Tuning a minibinder against a DUF1858 domain-containing protein

The target is a DUF1858 domain-containing protein from Bacillota, represented by this sequence: MAKVTSEMIIADVLKIDRGTIAIFMNNGMHCIGCPSSSGESIADACSIHGIDPEKLVRELNEYLATKE

The starting design is a minibinder of 93 residues: GDDDDDDDPNIRLLLRRHESRIDDIIRFLDSGDSGDVAYAFATLRQILIIFYEVLGAPRAFTRFVREFVSRARNSDAVREFLYIAADIVRENQ

The site on the target has a helical part and a loop. The helical part presents the nonpolar side chains of Ala11, Leu14, Ile21, Ala22 and Met25 alongside the positively charged Lys15 and Arg18. The loop runs from His30 through Ile32, Gly33 and Cys34, then leads into a helical stretch holding Pro35, Ser37 and Ser38. The binder meets this surface with its first two helices and the loops flanking them.

Every structure and binding outcome here comes from prediction, and none is measured. Each candidate is made from, and compared with, the best design so far, called the parent. Mutations are always in the binder.

What happens with Ile11 to Lys, Arg21 to Lys and Ala42 to Ile together? In helix 1, Ile11 rests against target Arg18, and Arg21 grazes target Ile32, Gly33 and Cys34. In helix 2, Ala42 meets target Pro35.

Prediction: The candidate is strongly disfavored by the calculation, which cannot place it reliably on the target. No one mutation can be blamed, and the starting design remains the parent.

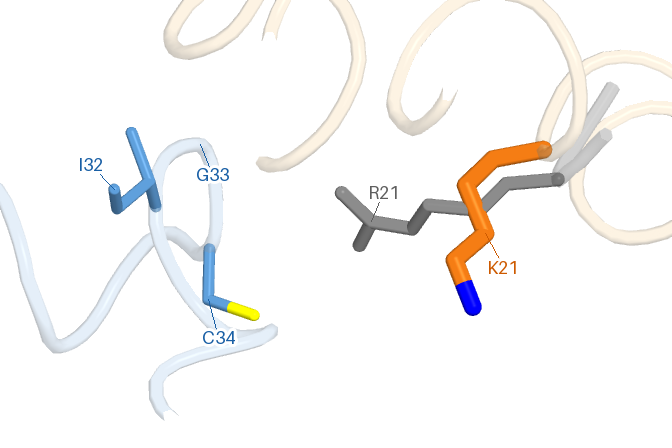
Arg21 to Lys laid onto the parent's pose, with the old side chain gray, the new one orange, and target Ile32, Gly33 and Cys34 blue. These views use one predicted model apiece and draw its polar contacts as dashes; some don't hold up in repeat predictions, and the text doesn't count them.

What does Arg17 to Phe do? This helix 1 arginine lies against target Met25.

Prediction: The modelled interaction gets stronger, and this candidate becomes the parent. Phe17 keeps the contact with target Met25 and also reaches His30. An aromatic ring pairs well with both methionine and histidine, which probably explains the gain.

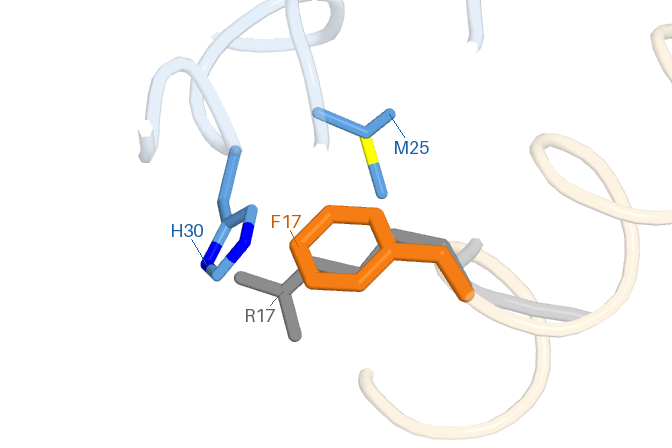
Arg17 to Phe beside target Met25 and His30.

How does a candidate fare with Asn10 to Met, Ile11 to Tyr and Ile50 to Phe? In helix 1, Asn10 touches target Arg18 and Ile21, and Ile11 shares that arginine. Ile50, in helix 2, leans on target Ile32.

Prediction: The modelled interaction gets much weaker, with no convincing arrangement of the complex, so the parent stays. All three replacements are larger and may crowd the interface, but their effects cannot be separated.

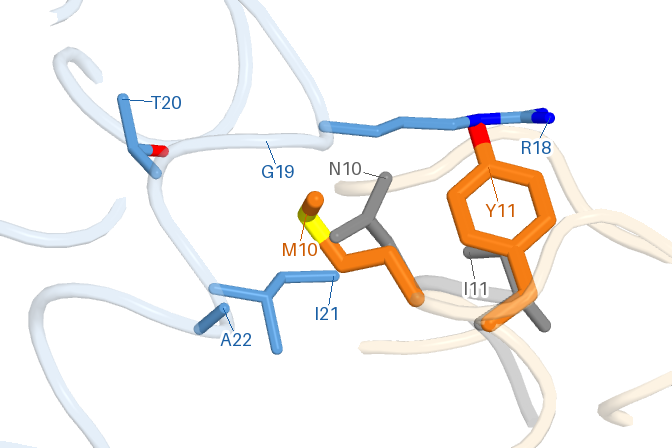
Asn10 to Met and Ile11 to Tyr laid onto the parent's pose, with target Arg18 through Ala22.

What follows from Asp8 to His, Ile11 to Trp and Leu14 to Trp? Asp8, in the loop before helix 1, forms a salt bridge with target Arg18, which Ile11 also touches. The binder's Leu14, in helix 1, sits against target Ile21 and Ile32.

Prediction: The calculation heavily disfavors the set and finds no dependable binding position. Lost charge pairing, two bulky rings, or both could be responsible. The parent is kept.

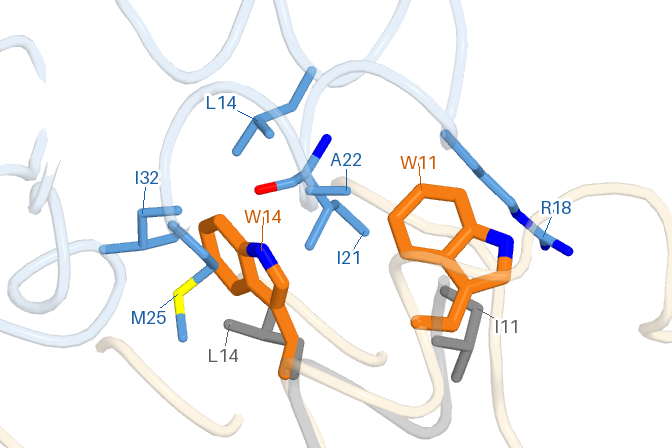
Leu14 to Trp and Ile11 to Trp laid onto the parent's pose, near target Arg18, Ile21, Met25 and Ile32.

What if helix 2 takes Thr43 to Tyr, Gln46 to Ser and Ile47 to Tyr? Thr43 contacts target Pro35, Gln46 lies across target Gly33, Cys34 and Ser38, and Ile47 meets target Gly33.

Prediction: The modelled interaction gets weaker, and the mutations are dropped. Tyr43 still meets target Pro35, while Tyr47 covers target Cys31 through Gly33 and hydrogen bonds to the backbone of Cys31 and Ile32. However, Ser46 only skims the target, and binder Leu14 and Ile50 both lose target Ile32. The new hydrogen bonds apparently do not repay the lost packing.

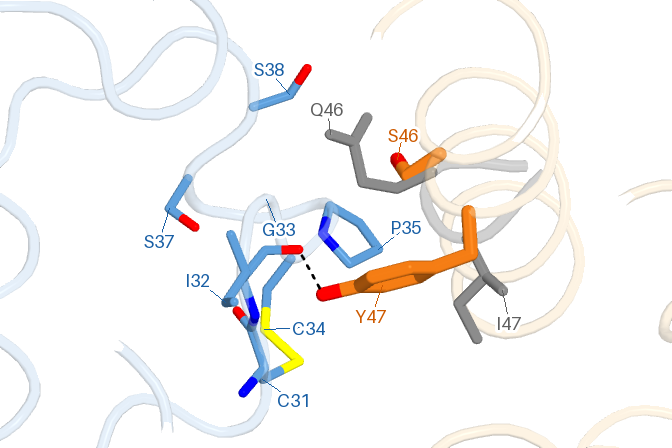
Gln46 to Ser and Ile47 to Tyr beside target Cys31 through Pro35, Ser37 and Ser38.

How does Asp8 to Gln play out on its own? The loop aspartate is the salt bridge partner of target Arg18.

Prediction: This candidate is strongly disfavored by the calculation and cannot be positioned with confidence, so Asp8 stays. Glutamine can hydrogen bond but is neutral and longer, suggesting that a well-placed negative charge matters here.

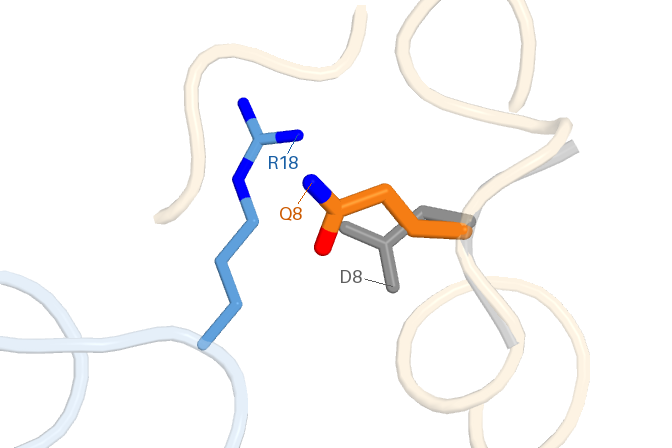
Asp8 to Gln beside target Arg18.

What comes of Leu13 to Trp, Leu14 to Val and Ile50 to Val? Binder Leu13, in helix 1, covers target Ala22 and Met25. Binder Leu14 touches target Ile21 and shares target Ile32 with Ile50.

Prediction: The modelled interaction gets far weaker, leaving the parent in place. Trp13 keeps the same partners, Val50 adds target Gly33 and Phe17 adds target Cys31, but Val14 no longer reaches target Ile32. In helix 2, Tyr39 and Ala42 lose target Pro35, and Ile47 loses target Gly33. The redistributed bulk may change how the whole binder sits.

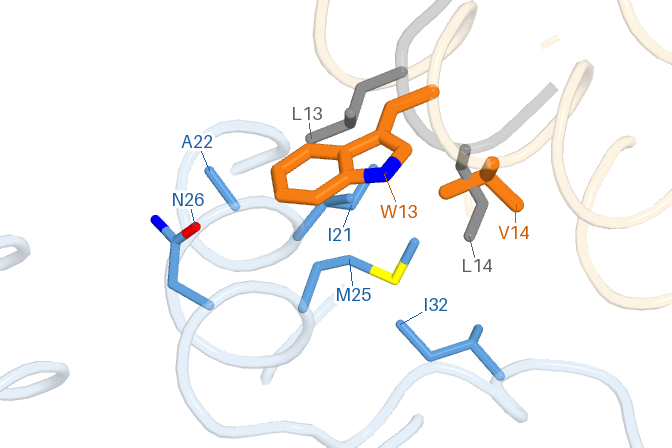
Leu13 to Trp and Leu14 to Val with target Ile21, Ala22, Met25, Asn26 and Ile32.

What about Leu13 to Arg, at the position covering target Ala22 and Met25?

Prediction: The modelled interaction is about the same, and the parent keeps its leucine. Arg13 retains target Met25, gives up Ala22 and hydrogen bonds to target Asn26. Arginine's long aliphatic stem can partly stand in for leucine, and the new bond may offset the rest.

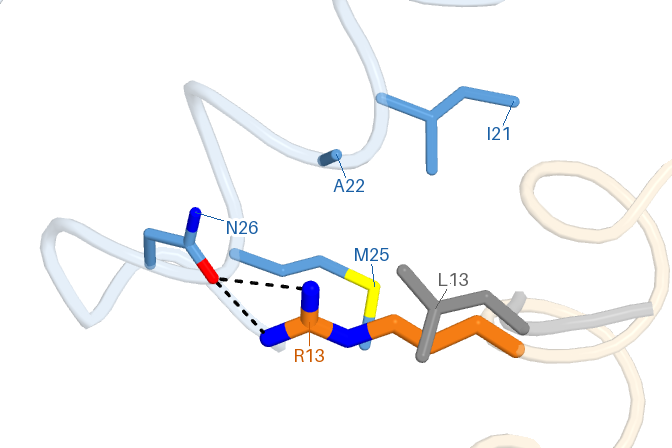
Leu13 to Arg near target Ile21, Ala22, Met25 and Asn26.

How do Asn10 to Trp, Gln46 to Met and Val54 to Gln act together? Asn10 touches target Arg18 and Ile21, and Gln46 meets target Gly33, Cys34 and Ser38. Val54, late in helix 2, nestles against target Ala11, Leu14 and Lys15.

Prediction: The combination is disfavored by a wide margin, and the calculation yields no trustworthy complex. With separate parts of the interface changed at once, this candidate cannot show the cause. The parent stands.

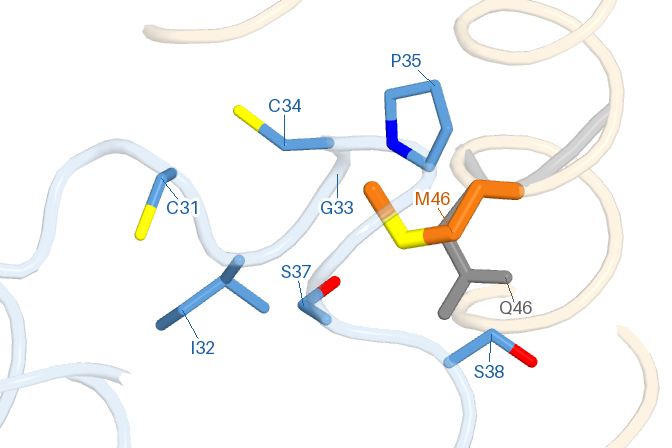
Gln46 to Met laid onto the parent's pose, with target Cys31 through Pro35, Ser37 and Ser38.

What is the effect of Arg21 to Ala? In the parent, this helix 1 arginine only brushes target Gly33 and Cys34.

Prediction: The modelled interaction gets weaker, so Arg21 is retained. Alanine makes no consistent contact with the target. The arginine's reach toward the target loop seems to be worth more than its light touch suggests.

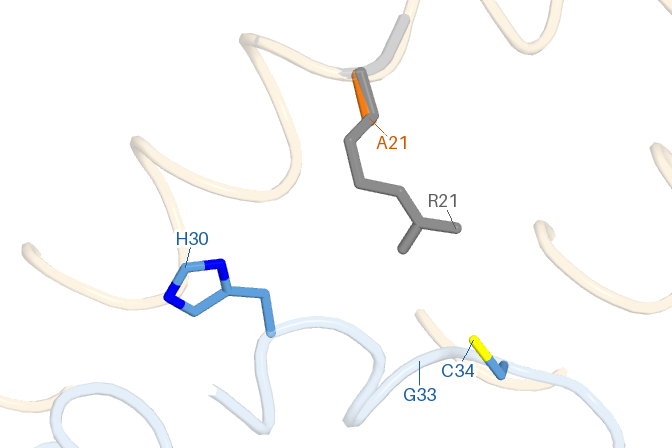
Arg21 to Ala near target His30, Gly33 and Cys34.

Where does Tyr39 to Met lead? The tyrosine, in helix 2, rests on target Pro35.

Prediction: The calculation shows no real preference, and the parent is unchanged. Met39 makes only glancing contact with the proline, so close packing from this position appears to add little.

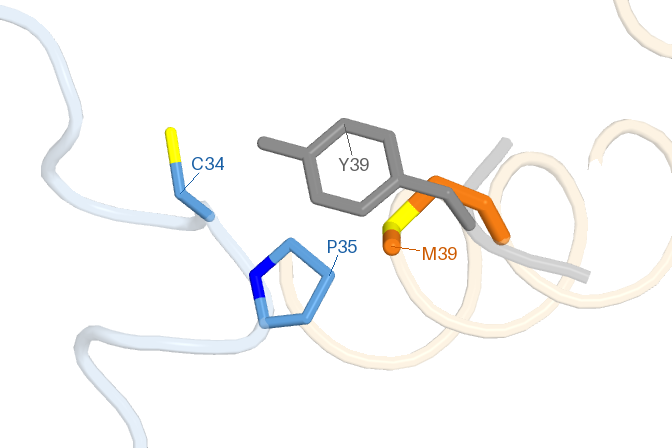
Tyr39 to Met beside target Cys34 and Pro35.

What happens with Asp5 to Thr, Ile11 to Thr and Leu55 to Met? All three border target Arg18: Asp5 grazes it from the opening loop, Ile11 lies against it, and Leu55 makes a backbone hydrogen bond to it from the end of helix 2. Leu55 also touches target Ile21.

Prediction: The modelled interaction gets much weaker, no reliable docking emerges, and the candidate is set aside. Disturbing the arginine's surroundings is a plausible cause, though each mutation's share is unknown.

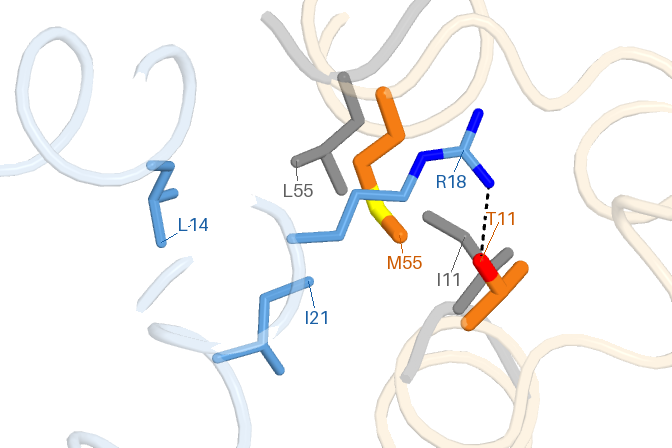
Leu55 to Met and Ile11 to Thr with target Leu14, Arg18 and Ile21.

What does Ile11 to Glu do alone? It puts an acid where isoleucine lies against the positively charged target Arg18.

Prediction: The calculation strongly disfavors it and gives no credible placement, so Ile11 stays. Opposite charges do not guarantee a good pair. This position probably needs a compact nonpolar side chain to support the arginine, a reading that also fits the candidates carrying Lys, Tyr, Trp or Thr here.

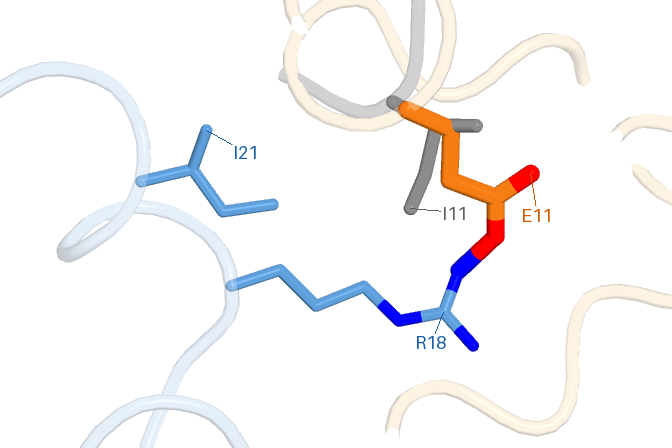
Ile11 to Glu beside target Arg18 and Ile21.

How does His18 to Gln fare? This helix 1 histidine hydrogen bonds to the backbone of target Ile32 in the starting design, but in the current parent it only skims Ile32 and Gly33.

Prediction: The mutation is favored by the calculation and joins Phe17 in a new parent. Gln18 touches the same residues just as lightly, but binder Arg21 now hydrogen bonds to the backbone of target Gly33. The benefit may be indirect, with glutamine letting the arginine one helical turn away settle onto the loop.

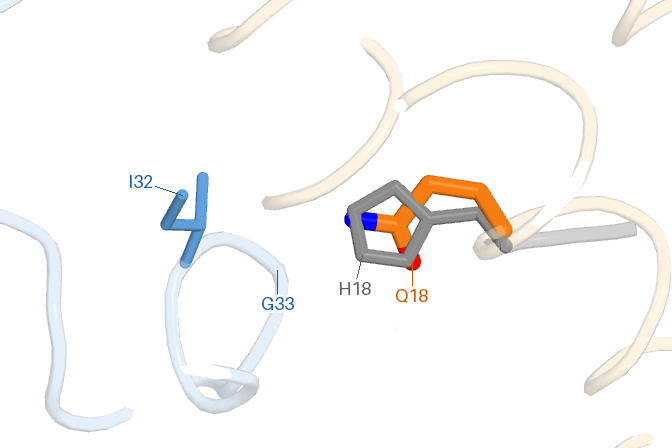
His18 to Gln near target Ile32 and Gly33.

What about Val54 to Gln by itself? The valine contacts target Ala11, Leu14 and Lys15.

Prediction: The modelled interaction gets far weaker, and valine is kept. Gln54 still reaches target Ala11 and Lys15 but loses target Leu14. A polar amide is likely a poor match for this largely nonpolar patch.

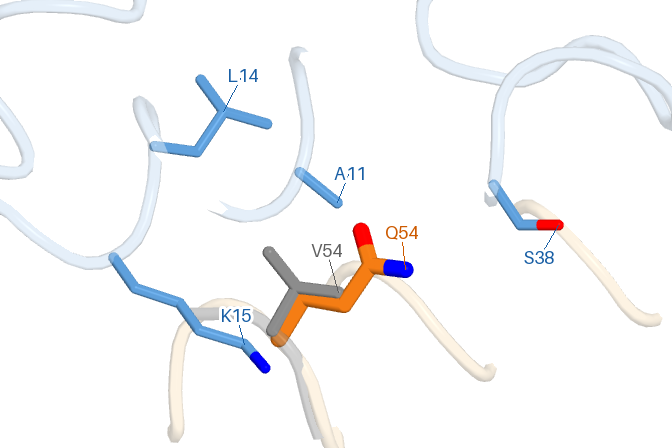
Val54 to Gln with target Ala11, Leu14, Lys15 and Ser38.

And what of Val54 to Ile, facing the same target Ala11, Leu14 and Lys15?

Prediction: The modelled interaction hardly changes, so the parent stays. Isoleucine preserves all of valine's partners. Branched nonpolar character seems to be what counts, and the extra carbon brings no clear benefit.

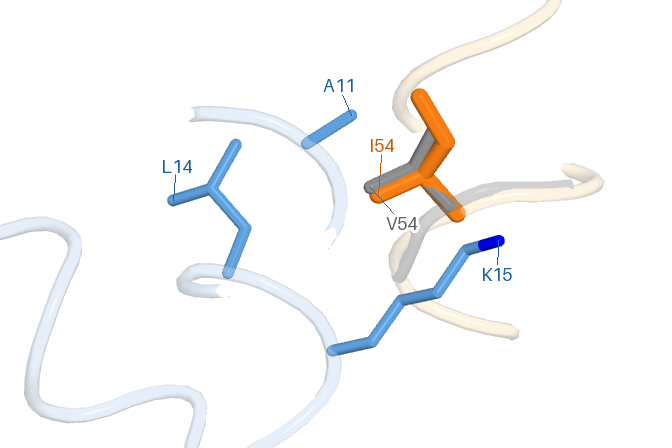
Val54 to Ile with target Ala11, Leu14 and Lys15.

What results from Ala57 to Leu? The alanine, in the loop after helix 2, has only faint contact with target Arg18.

Prediction: The candidate is sharply disfavored by the calculation and is not carried forward. Leu57 itself still just grazes the arginine, but the Asp8 salt bridge and the Leu55 backbone hydrogen bond to it both disappear, and Val54 loses target Leu14. The larger side chain probably displaces its neighbors.

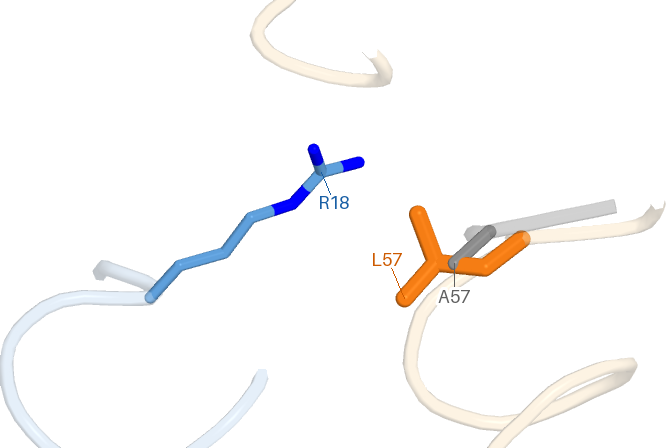
Ala57 to Leu beside target Arg18.

What do Phe28 to Ala, Asp76 to Ser and Glu91 to Arg do together? Phe28 is in helix 1, the others are in helix 4, and none has a lasting contact with the target.

Prediction: The modelled interaction gets stronger, and all three mutations pass into the parent. The new residues also stay clear of the target, so contacts do not explain the result. A change in the binder's own packing or charge is possible, and no single mutation can take the credit.

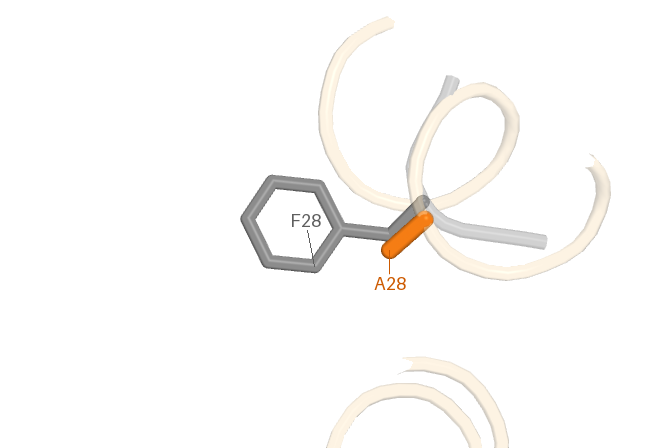
Phe28 to Ala, with no target residue near enough to draw.

How does Ala42 to Leu turn out? This helix 2 alanine sits against target Pro35.

Prediction: The modelled interaction holds about level, and the parent keeps alanine. Leu42 meets the same proline, suggesting room for a larger side chain but little to gain from it.

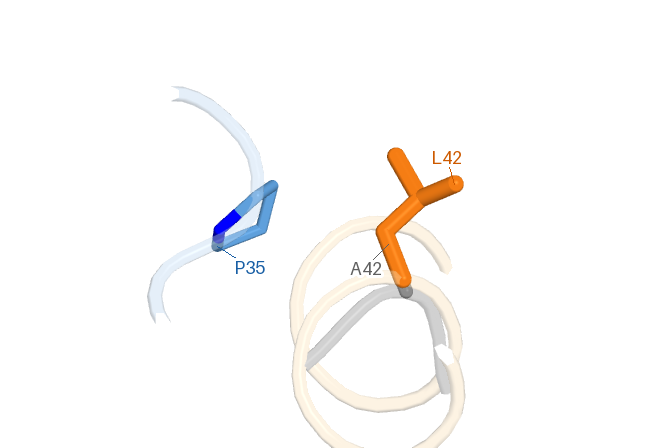
Ala42 to Leu beside target Pro35.

The best design of the series carries Arg17 to Phe, His18 to Gln, Phe28 to Ala, Asp76 to Ser and Glu91 to Arg. It is strongly favored over the start by the calculation, and its interface is predicted with confidence. Its sequence is: GDDDDDDDPNIRLLLRFQESRIDDIIRALDSGDSGDVAYAFATLRQILIIFYEVLGAPRAFTRFVREFVSRARNSSAVREFLYIAADIVRRNQ

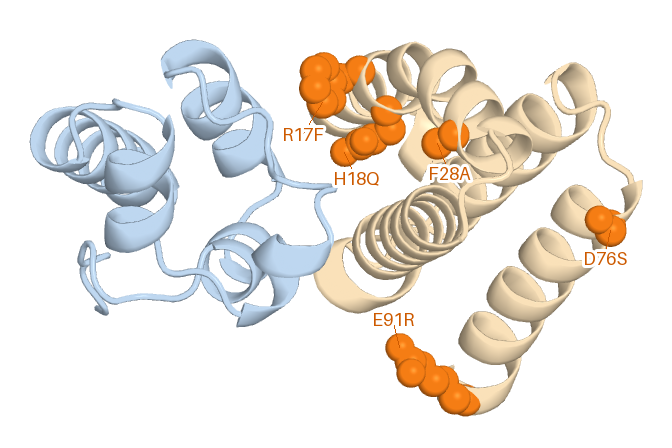
The whole final complex, with the target pale blue, the binder pale orange, and side chains that differ from the start as orange spheres.

Against this target, the predictions favor a binder that closely surrounds target Arg18. That means a negative charge from Asp8, compact nonpolar support from Ile11, backbone hydrogen bonds from Leu55 and Gly56, and a small residue at position 57. Neutralizing position 8, putting an acid at 11 or enlarging 57 each weakens the modelled interaction greatly.

They also favor nonpolar cover for the target's nonpolar patches: Val or Ile rather than Gln at binder position 54, and Phe at 17 against target Met25 and His30. Binder Leu14 and Ile50 hold target Ile32, Asn10 meets target Arg18 and Ile21, and Gln46 spans target Gly33 to Pro35 with a hydrogen bond to Ser37, although evidence for keeping these comes only from combined mutations. Along the target loop, the preferred arrangement is binder Gln18 with a long Arg21 reaching the backbone of target Gly33.

Binder positions 13, 39 and 42 look more forgiving, accepting Arg, Met and Leu respectively, and Ala28, Ser76 and Arg91 are favored as a group away from the interface. The predictions lean against crowding target Arg18 and against trading established packing on target Ile32 for new contacts nearby.